Editing a nanobody against an archaeal maturation protease

The target is a nickel-type superoxide dismutase maturation protease from Archaea, or possibly one domain of it. The site combines hydrophobic side chains on its strands with acidic residues, loops and a short helix.

Target sequence: MSEDSGDTCLVRINGDSMWPTLRDGDEVECDLGAYEKAPPKVGEIVLSIHPLKSSVRVVKRVTRMNEKGQAILEGDNPDPLATTDSHAFGPVSIHLILGRIVTLDEE

The binder is a 120-residue nanobody, which starts as: QVQLQESGGGLVQAGGSLRLSCAASGSSFRVVIWGWYRQAPGKEREQVAGIKRRGTAFYADSVKGRFTISRDNDTVYLQMNSLKPEDTAVYYCAALAVDLDLGRRLNFYWGQGTQVTVSS

Here is the predicted structure of the unmutated complex.
């Protein structure tokens, strides 16, 4: 399958919430078309609008989907001071999830 | 850059309707989601409705069944029916767009807002 590079954006990672998977200052590709026809899957790293601060965006991993179809987003960093995630802002409606962060092996 | 201009706000009695319009202009961008947000006095700005590039629409629970977002090329609309006093707010058109000139970074672009006031 050919990659769909026409609907992507570049995301700069700020902070350490996804350490060590993504580090502060990393620039990664985001596939903005990934979820147009299907919801996110557990294990994927997503770009999302913050559910309580609508002008803020976050990059987190989907760790669970609840029975209402909302995503539980968590940072990879085990240090609780390094992240604010669904533990603090609750489940995230899939409409707020903007795209999938592309790993290096998908380039 | 994306420039957004809202129109259609105003004063209406409860139970009434308004239609907001938003004209988008600019160059070198690709919009991913057009949206309507609102901010009541003393509250945070909240998402009201959005429409994805392929046409999928979504709504806040508080407006489902009463509001309809739609798009015709570079113009986005919000049809607001059965208005309630709690719908009173400044309504902002928003675009979440990829800036094609600046490394394909994703940015929010906002209009200046249009006041909607619903009297009881």
């Amino acid at each position: 399958m050919s990659e769909d590079s026409g609907d992507t954006c570049l995301v700069r990672i700020n902070g350490d919430s996804m350490w060590p998977t993504l580090r502060d200052g990393d620039e990664v590709e985001c596939d903005l078309g990934a979820y147009e026809k299907a919801p996110p899957k557990v294990g994927e790293i997503v770009l999302s609008i913050h559910p309580l601060k609508s002008s803020v965006r976050v990059v987190k991993r989907v760790t669970r989907m609840n029975e209402k179809g909302q995503a539980i987003l968590e940072g990879d960093n085990p240090d609780p001071l390094a992240t604010t995630d669904s533990h603090a802002f609750g489940p995230v409606s899939i409409h707020l999830i903007l795209g999938r962060i592309v790993t290096l092996d998908e380039e | 850059q994306v420039q957004l201009q809202e129109s259609g706000g105003g004063l209406v009695q409860a139970g009434g309707s308004l239609r907001l319009s938003c004209a988008a202009s600019g160059s070198s961008f690709r919009v991913v989601i057009w949206g309507w947000y609102r901010q009541a006095p003393g509250k945070e700005r909240e998402q009201v409705a959005g429409i994805k590039r392929r046409g999928t629409a979504f709504y806040a629970d508080s407006v489902k069944g009463r509001f309809t977002i739609s798009r015709d090329n570079d113009t986005v609309y919000l049809q607001m029916n059965s208005l309630k006093p709690e719908d009173t707010a400044v309504y902002y058109c928003a675009a979440l767009a990829v800036d094609l000139d600046l490394g394909r970074r994703l940015n929010f672009y906002w209009g200046q807002g249009t006041q909607v006031t619903v009297s009881s």

All structures and outcomes here are computed predictions, not experimental measurements. Numbering runs sequentially along each chain instead of following an antibody scheme.

At the start, the binder's CDR3 loop lies against the target's strands, CDR2 reaches target Asp7, Glu36 and His95, and CDR1 touches target Gly6. Each mutant is built from the best design so far, the incumbent, and compared with it. Its edits carry forward only if it takes the incumbent's place.

1. Does Phe58Arg make the nanobody a weaker binder in the prediction? Result: yes, a weaker one. Binder Phe58, in CDR2, rests against target His95, and with arginine there the complex has no reliable predicted arrangement. A flat aromatic ring probably suits this helix better than a flexible, charged chain.

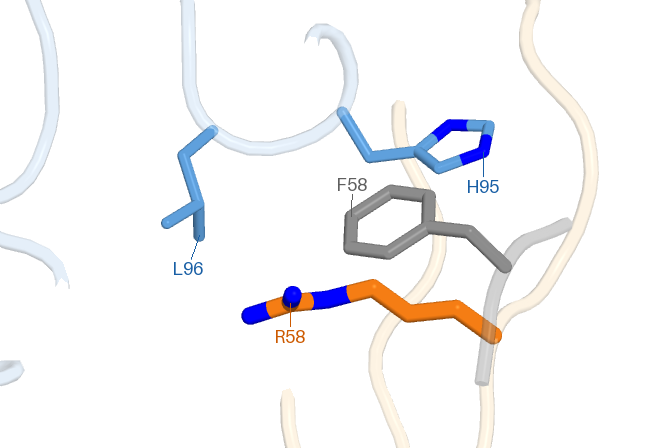
Phe58Arg beside target His95 and Leu96, with the old side chain in gray, the new one in orange and target residues in blue. Throughout, dashed lines are the polar contacts of just the one model drawn; the discussion ignores those that don't recur across predictions.

2. What does Arg30Tyr + Arg54Pro + Phe108Ile do to predicted binding? Result: it impairs it. In the incumbent, Arg30 hydrogen-bonds to the backbone of target Gly6, Arg54 forms a salt bridge with target Glu36, and Phe108 leans on target Ile49 and Ser55. The mutant cannot be placed with confidence, and with every CDR edited, no single edit can take the blame.

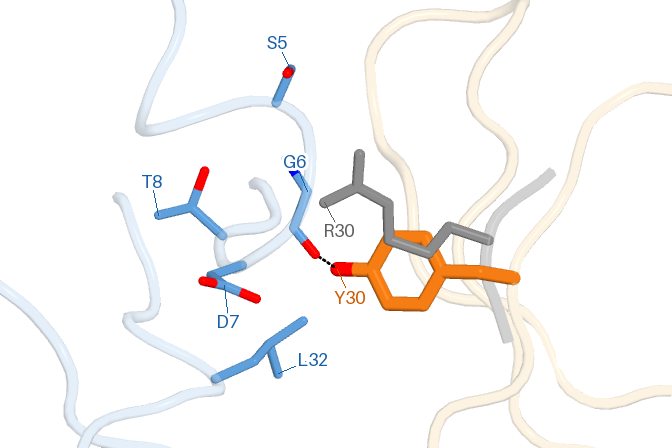
Arg30Tyr near target Gly6, Asp7 and Thr8.

3. Following Thr56Gly, how does the binder compare with the incumbent? Result: it is predicted to bind comparably. Neither threonine nor glycine holds a steady contact from this CDR2 position. Binder Arg54 gains a salt bridge to target Asp7, to no clear benefit, and the edit is dropped.

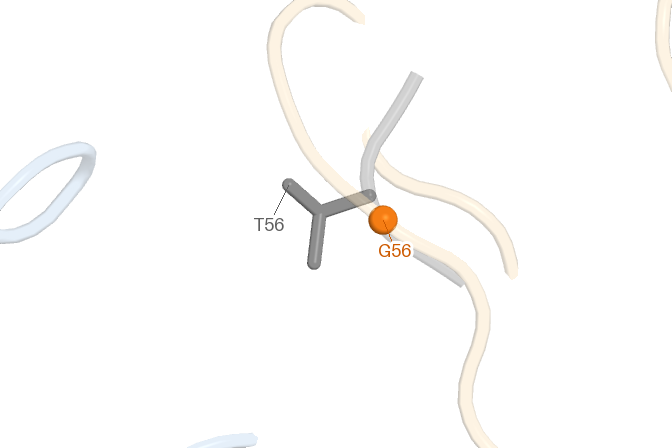
Thr56Gly, with no target residue close enough to draw.

4. Does Asn107His reduce the predicted affinity? Result: no, it leaves it about as it is. Binder Asn107, in CDR3, only grazes target Arg57, and histidine does likewise. The hydrogen bond from binder Arg30 to target Gly6 disappears, which suggests that it contributes little.

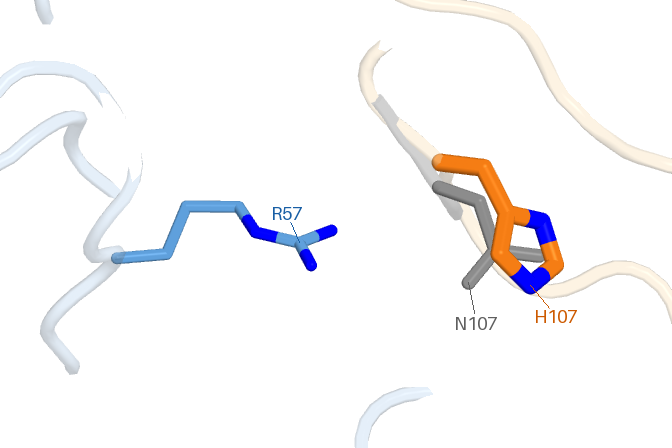
Asn107His next to target Arg57.

5. Does the Asn107Leu mutant retain less computed affinity than the incumbent? Result: no, it retains about the same. Leucine also just brushes target Arg57. With so little contact, it seems to matter little whether this side chain is polar or hydrophobic.

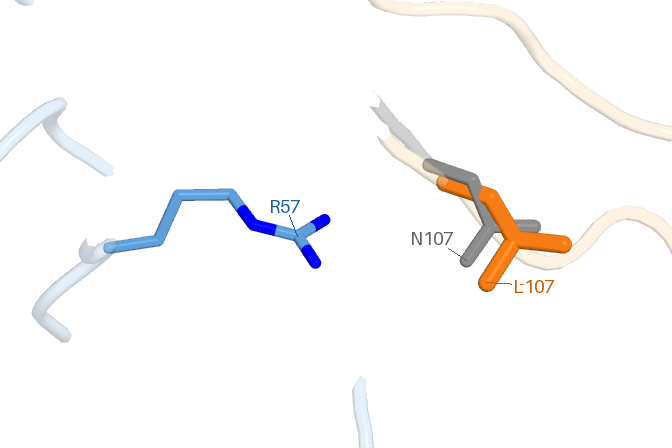
Asn107Leu next to target Arg57.

6. Is the Arg53His mutant expected to be a weaker binder? Result: not weaker, just about equivalent. Binder Arg53, in CDR2, forms salt bridges with target Asp7 and Glu36, whereas histidine finds no lasting partner. The loss may be cushioned by neighbouring Arg54, which also offers positive charge, or by a new hydrogen bond from binder Arg30 to the backbone of target Thr8.

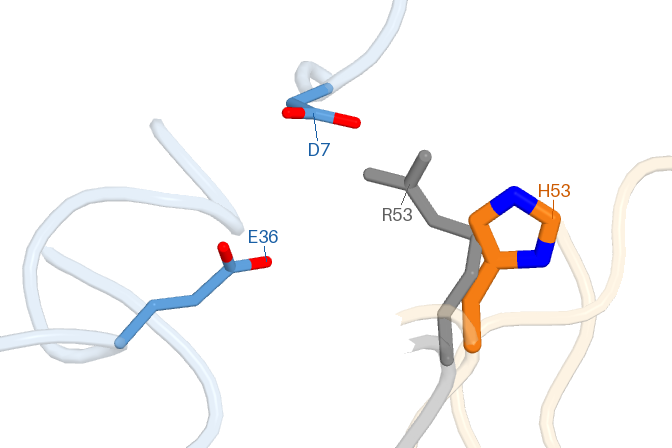
Arg53His with target Asp7 and Glu36.

7. What does Arg104Val do to modelled binding? Result: it impairs it. Binder Arg104, in CDR3, hydrogen-bonds to target Thr8, pairs backbone to backbone with target Leu10 and forms a salt bridge with target Glu29. The valine mutant yields no dependable complex. Valine could in principle keep the backbone pairing, so the likely loss is arginine's reach and charge.

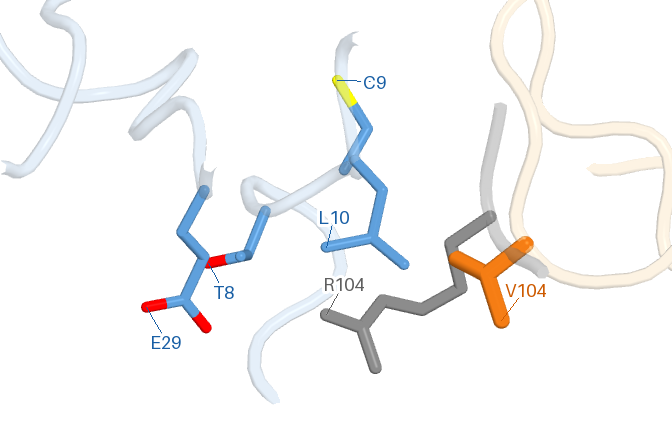
Arg104Val beside target Thr8, Cys9, Leu10 and Glu29.

8. After Arg54Asn, how does the binder stand against the incumbent? Result: it is predicted to bind better, and becomes the incumbent. Binder Arg54 lies against target Glu36 and pairs with its charge, while asparagine hardly reaches it. However, binder Lys52 gains a hydrogen bond to the backbone of target His95, and binder Arg53 to that of target Leu32. The smaller, neutral residue may let this strongly positive stretch of CDR2 settle more favorably, outweighing the lost salt bridge.

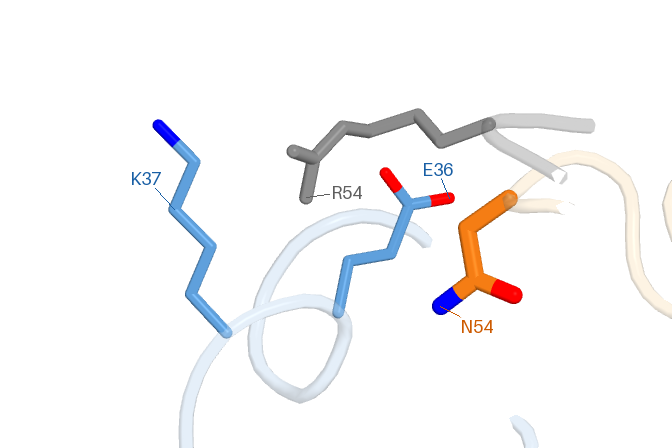
Arg54Asn near target Glu36 and Lys37.

9. Does Val31Ile + Ile33Tyr + Leu102Gly reduce the predicted affinity? Result: no, it raises it, and all three edits join the incumbent. Binder positions 31 and 102 have no steady contact before or after. In CDR1, Ile33 touches target Leu98, whereas Tyr33 lies against target Ile49 and His95 and hydrogen-bonds to the latter. Binder Asn54 now rests on target Glu36, and binder Lys52 loses its bond to the His95 backbone. Tyrosine is the most plausible contributor, but this mutant does not isolate it.

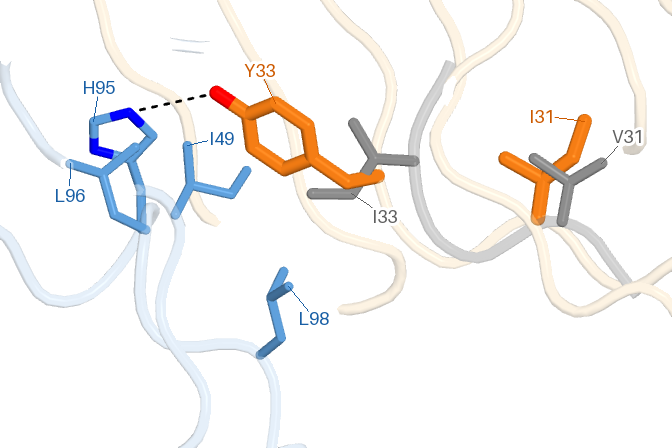
Ile33Tyr and Val31Ile, with target Ile49, His95, Leu96 and Leu98.

10. Does Lys52Tyr + Thr56Ile + Asn107His leave less computed affinity than the incumbent has? Result: yes, far less. By now binder Lys52 hydrogen-bonds to the backbones of target Ile94 and Ile97, and both it and binder Thr56 press against target His95. The mutant has no convincing placement. Asn107His was neutral on an earlier design, so suspicion falls on the bulkier CDR2 residues, which may crowd the helix while removing lysine's hydrogen bonds.

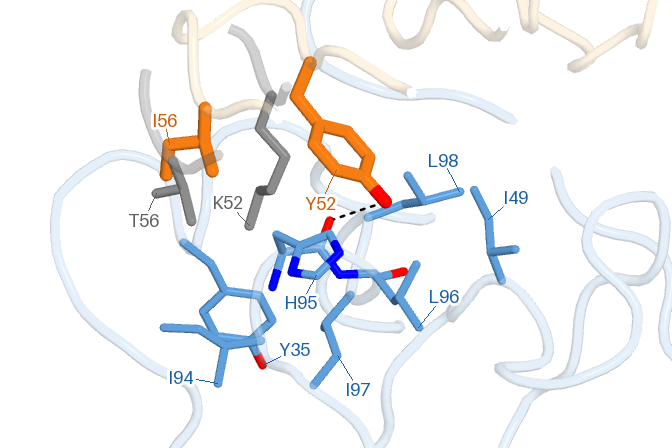
Lys52Tyr and Thr56Ile near target Ile94, His95, Leu96 and Ile97.

11. Does Tyr33Arg make a weaker binder in the prediction? Result: yes, a weaker one. Arginine trades tyrosine's packing against target Ile49 and His95 for contact with target Leu98 and hydrogen bonds to the backbones of target His95 and Ile97. Meanwhile, binder Lys52 loses its hold on target Ile94, His95 and Ile97. The new positive side chain appears to compete with the lysine for the same stretch of backbone.

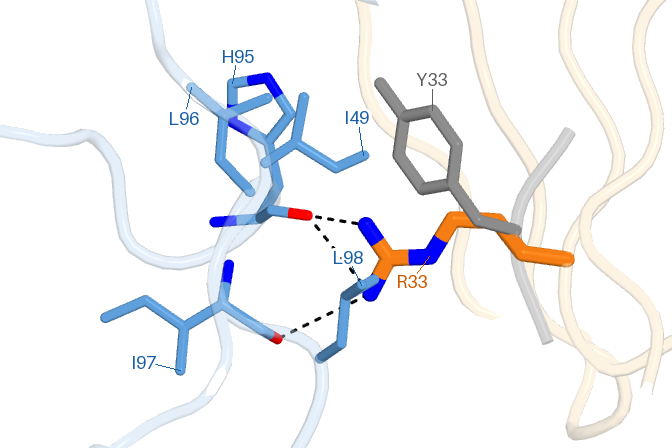
Tyr33Arg among target Ile49, His95, Ile97 and Leu98.

12. How does Leu96Pro affect predicted binding? Result: it impairs it. Binder Leu96, in CDR3, sits against target Ile49, Arg57 and Leu98, and proline keeps only Leu98. Binder Val32 and Phe108 pick up target Leu32 and Arg57 respectively, while binder Asn54 stops packing against target Glu36. Proline probably covers too little of this largely hydrophobic patch, and its ring may also strain the backbone.

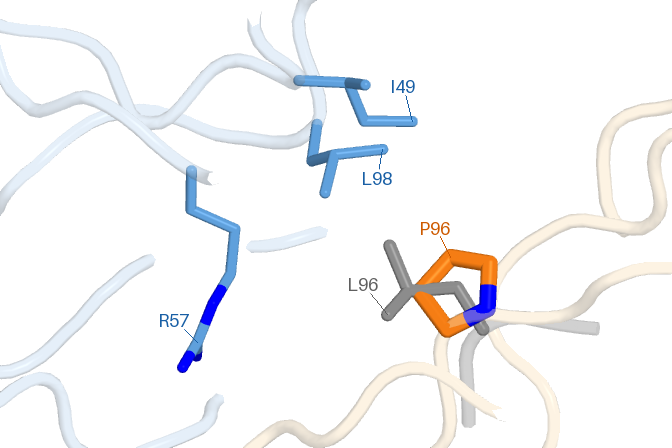
Binder edit Leu96Pro facing target Ile49, Arg57 and Leu98.

13. Following Leu96Ile + Arg104Ile + Arg105His, how does the binder compare with the incumbent? Result: it is predicted to bind far worse. These CDR3 edits remove the arginines that pair with target Glu29 and Glu27, and reshape the side chain facing target Ile49, Arg57 and Leu98. No trustworthy complex emerges. Losing Arg104 is a likely factor, given Arg104Val, though the other edits may add to the damage.

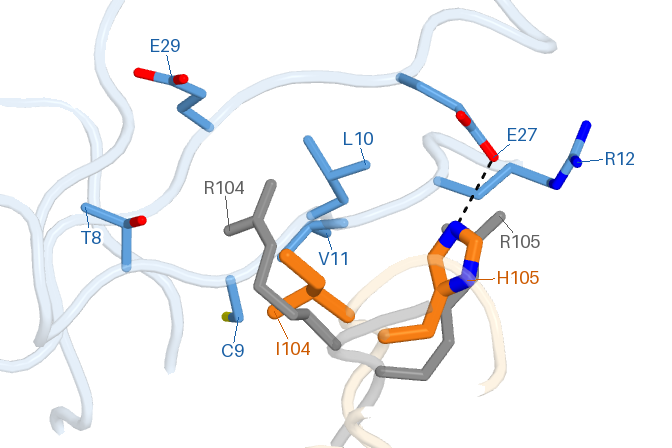
Arg104Ile and Arg105His near target Thr8, Leu10, Arg12, Glu27 and Glu29.

14. Does Arg53Ser reduce the modelled affinity? Result: yes, it reduces it. Serine keeps neither arginine's salt bridges with target Asp7 and Glu36 nor its hydrogen bond to the backbone of target Leu32. Histidine was tolerated here earlier, but the binder then still had Arg54. With that charge gone and the backbone bond added, Arg53 seems to have become harder to spare.

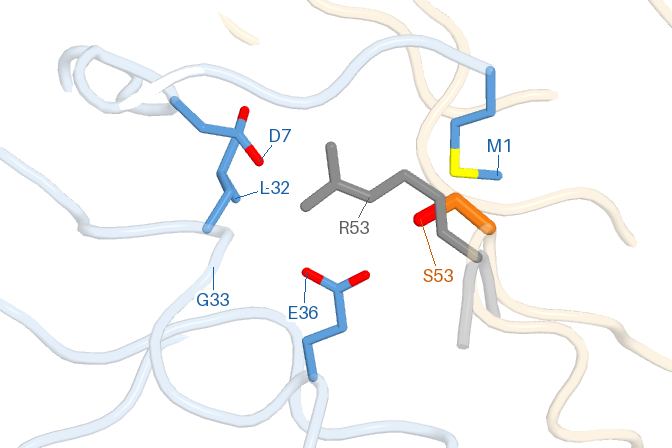
Arg53Ser with target Asp7, Leu32, Gly33 and Glu36.

15. Does the Tyr33Lys mutant retain less predicted affinity than the incumbent? Result: yes, it retains less. Lysine hydrogen-bonds to the backbone of target His95 but gives up the ring's packing against target Ile49 and His95. Binder Arg53 also loses its links to target Asp7, Leu32 and Glu36, although binder Leu106 gains contact with Leu32. As with arginine, a positive charge at position 33 seems to unsettle CDR2.

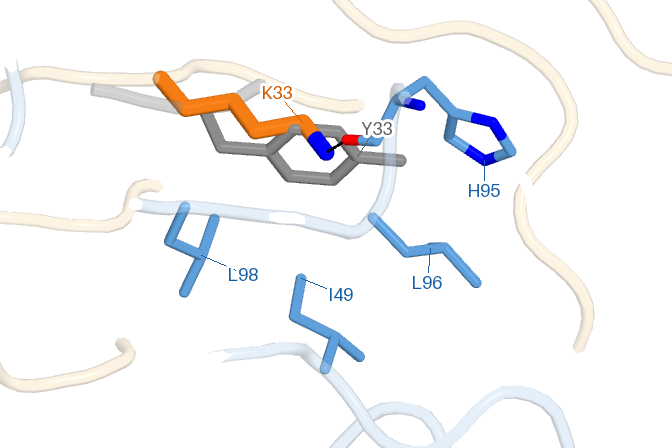
Tyr33Lys beside target Ile49, His95, Leu96 and Leu98.

16. Is Phe58Tyr expected to weaken the binder? Result: no, the two are roughly equivalent, and Phe58 stays. Either ring rests against target His95, and the added hydroxyl brings no evident gain. Set beside Phe58Arg, this suggests that the aromatic ring is the useful feature.

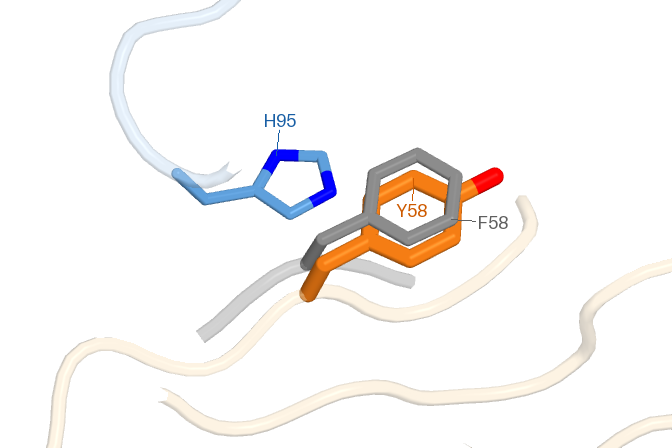
Phe58Tyr next to target His95.

17. What does Tyr33Phe + Arg104Leu + Phe108Met do to computed binding? Result: it impairs it severely. The binder loses Tyr33's hydroxyl near target His95, Arg104's charge opposite target Glu29, and the Phe108 ring, which now lies on target Ser54 and Ser55. Its position on the target becomes uncertain. The effects cannot be separated, but every mutant that replaces Arg104 with a hydrophobic residue has fared worse.

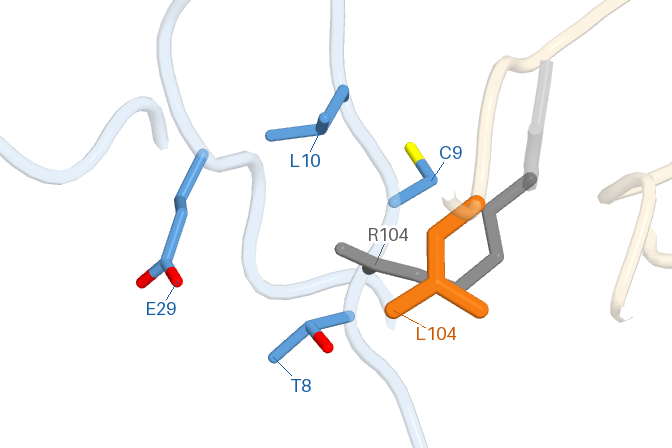
Arg104Leu beside target Thr8, Cys9, Leu10 and Glu29.

18. After Arg53Ile + Gly103Leu + Asn107Trp, how does the binder stand against the incumbent? Result: it is predicted to bind far worse. Isoleucine loses Arg53's polar contacts with target Asp7, Leu32 and Glu36. In CDR3, positions 103 and 107 still only skim target Leu10 and Arg57 respectively. The direction agrees with Arg53Ser, but the contacts do not explain why the drop is larger.

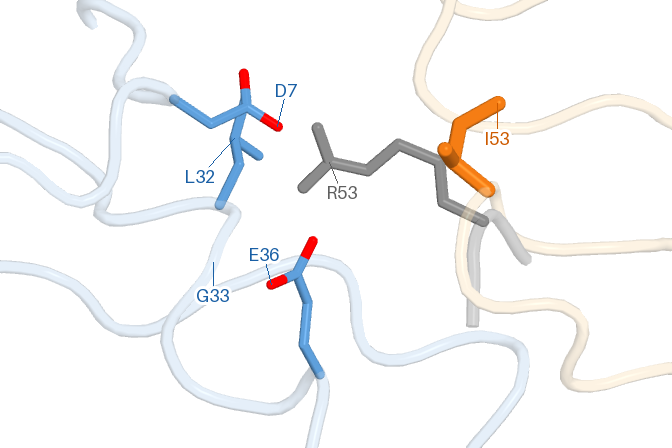
Arg53Ile with target Asp7, Leu32, Gly33 and Glu36.

19. Does Thr56Gly, made on the present incumbent, reduce the predicted affinity? Result: no, it raises it greatly, and this mutant takes over. Binder Thr56 now presses on target His95, which glycine scarcely touches. Binder Tyr33 and Phe58 also let go of His95, and Tyr33 gains packing against target Leu96 and Leu98. In the framework, binder Arg45 gains a backbone hydrogen bond with target Ser54. Removing the threonine side chain may let the rings settle on a more hydrophobic surface. That would fit the neutral outcome in mutant 3, where Thr56 had no steady contact to relieve.

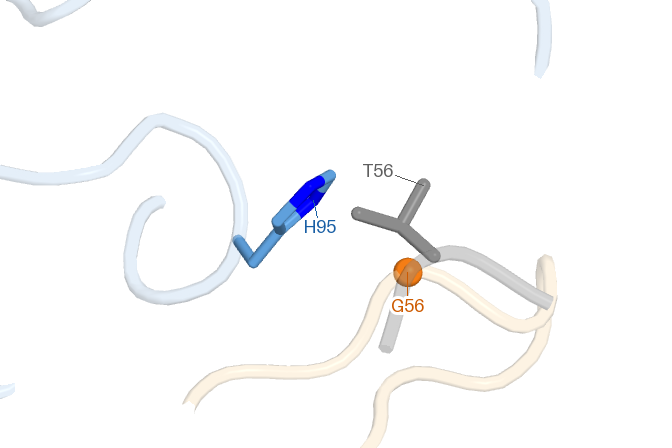
Thr56Gly next to target His95.

The best design overall is mutant 19, which carries Val31Ile + Ile33Tyr + Arg54Asn + Thr56Gly + Leu102Gly. It is predicted to bind far better than the starting nanobody, and its interface is modelled with confidence.

Final sequence: QVQLQESGGGLVQAGGSLRLSCAASGSSFRIVYWGWYRQAPGKEREQVAGIKRNGGAFYADSVKGRFTISRDNDTVYLQMNSLKPEDTAVYYCAALAVDLDGGRRLNFYWGQGTQVTVSS

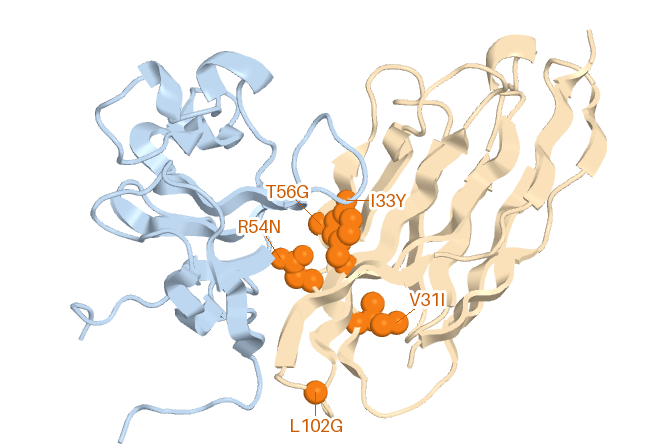
The whole final complex, with the target in pale blue, the binder in pale orange and side chains that differ from the start as orange spheres.

So what does this target want from a binder? The predictions favor long, positive side chains opposite its acidic residues. Binder Arg104 pairs with target Glu29 while bonding to the strand at Thr8 and Leu10, and binder Arg53 engages target Asp7 and Glu36, apparently mattering more once Arg54 is gone. Binder Arg105 meets target Glu27, though it is never edited alone.

Over target Ile49, Leu96 and Leu98, the predictions favor hydrophobic cover: on the binder, tyrosine at 33, an aromatic ring at 58 and leucine at 96. In CDR2, they favor asparagine over arginine at 54 and, with the other retained edits present, glycine at 56. Binder Lys52 bonds to the target's backbone around the helix and binder Phe108 adds packing, but both are tested only alongside other edits.

The changes to avoid, by these predictions, are positive charge at binder position 33 or 58, proline at 96, hydrophobic replacements for Arg104, and removing Arg53 when position 54 is already neutral. Position 107 tolerates histidine or leucine without gaining from either. Positions 53 and 56 show that an edit's predicted effect can depend on the rest of the binder, so a neutral edit is worth trying again after its neighbours change.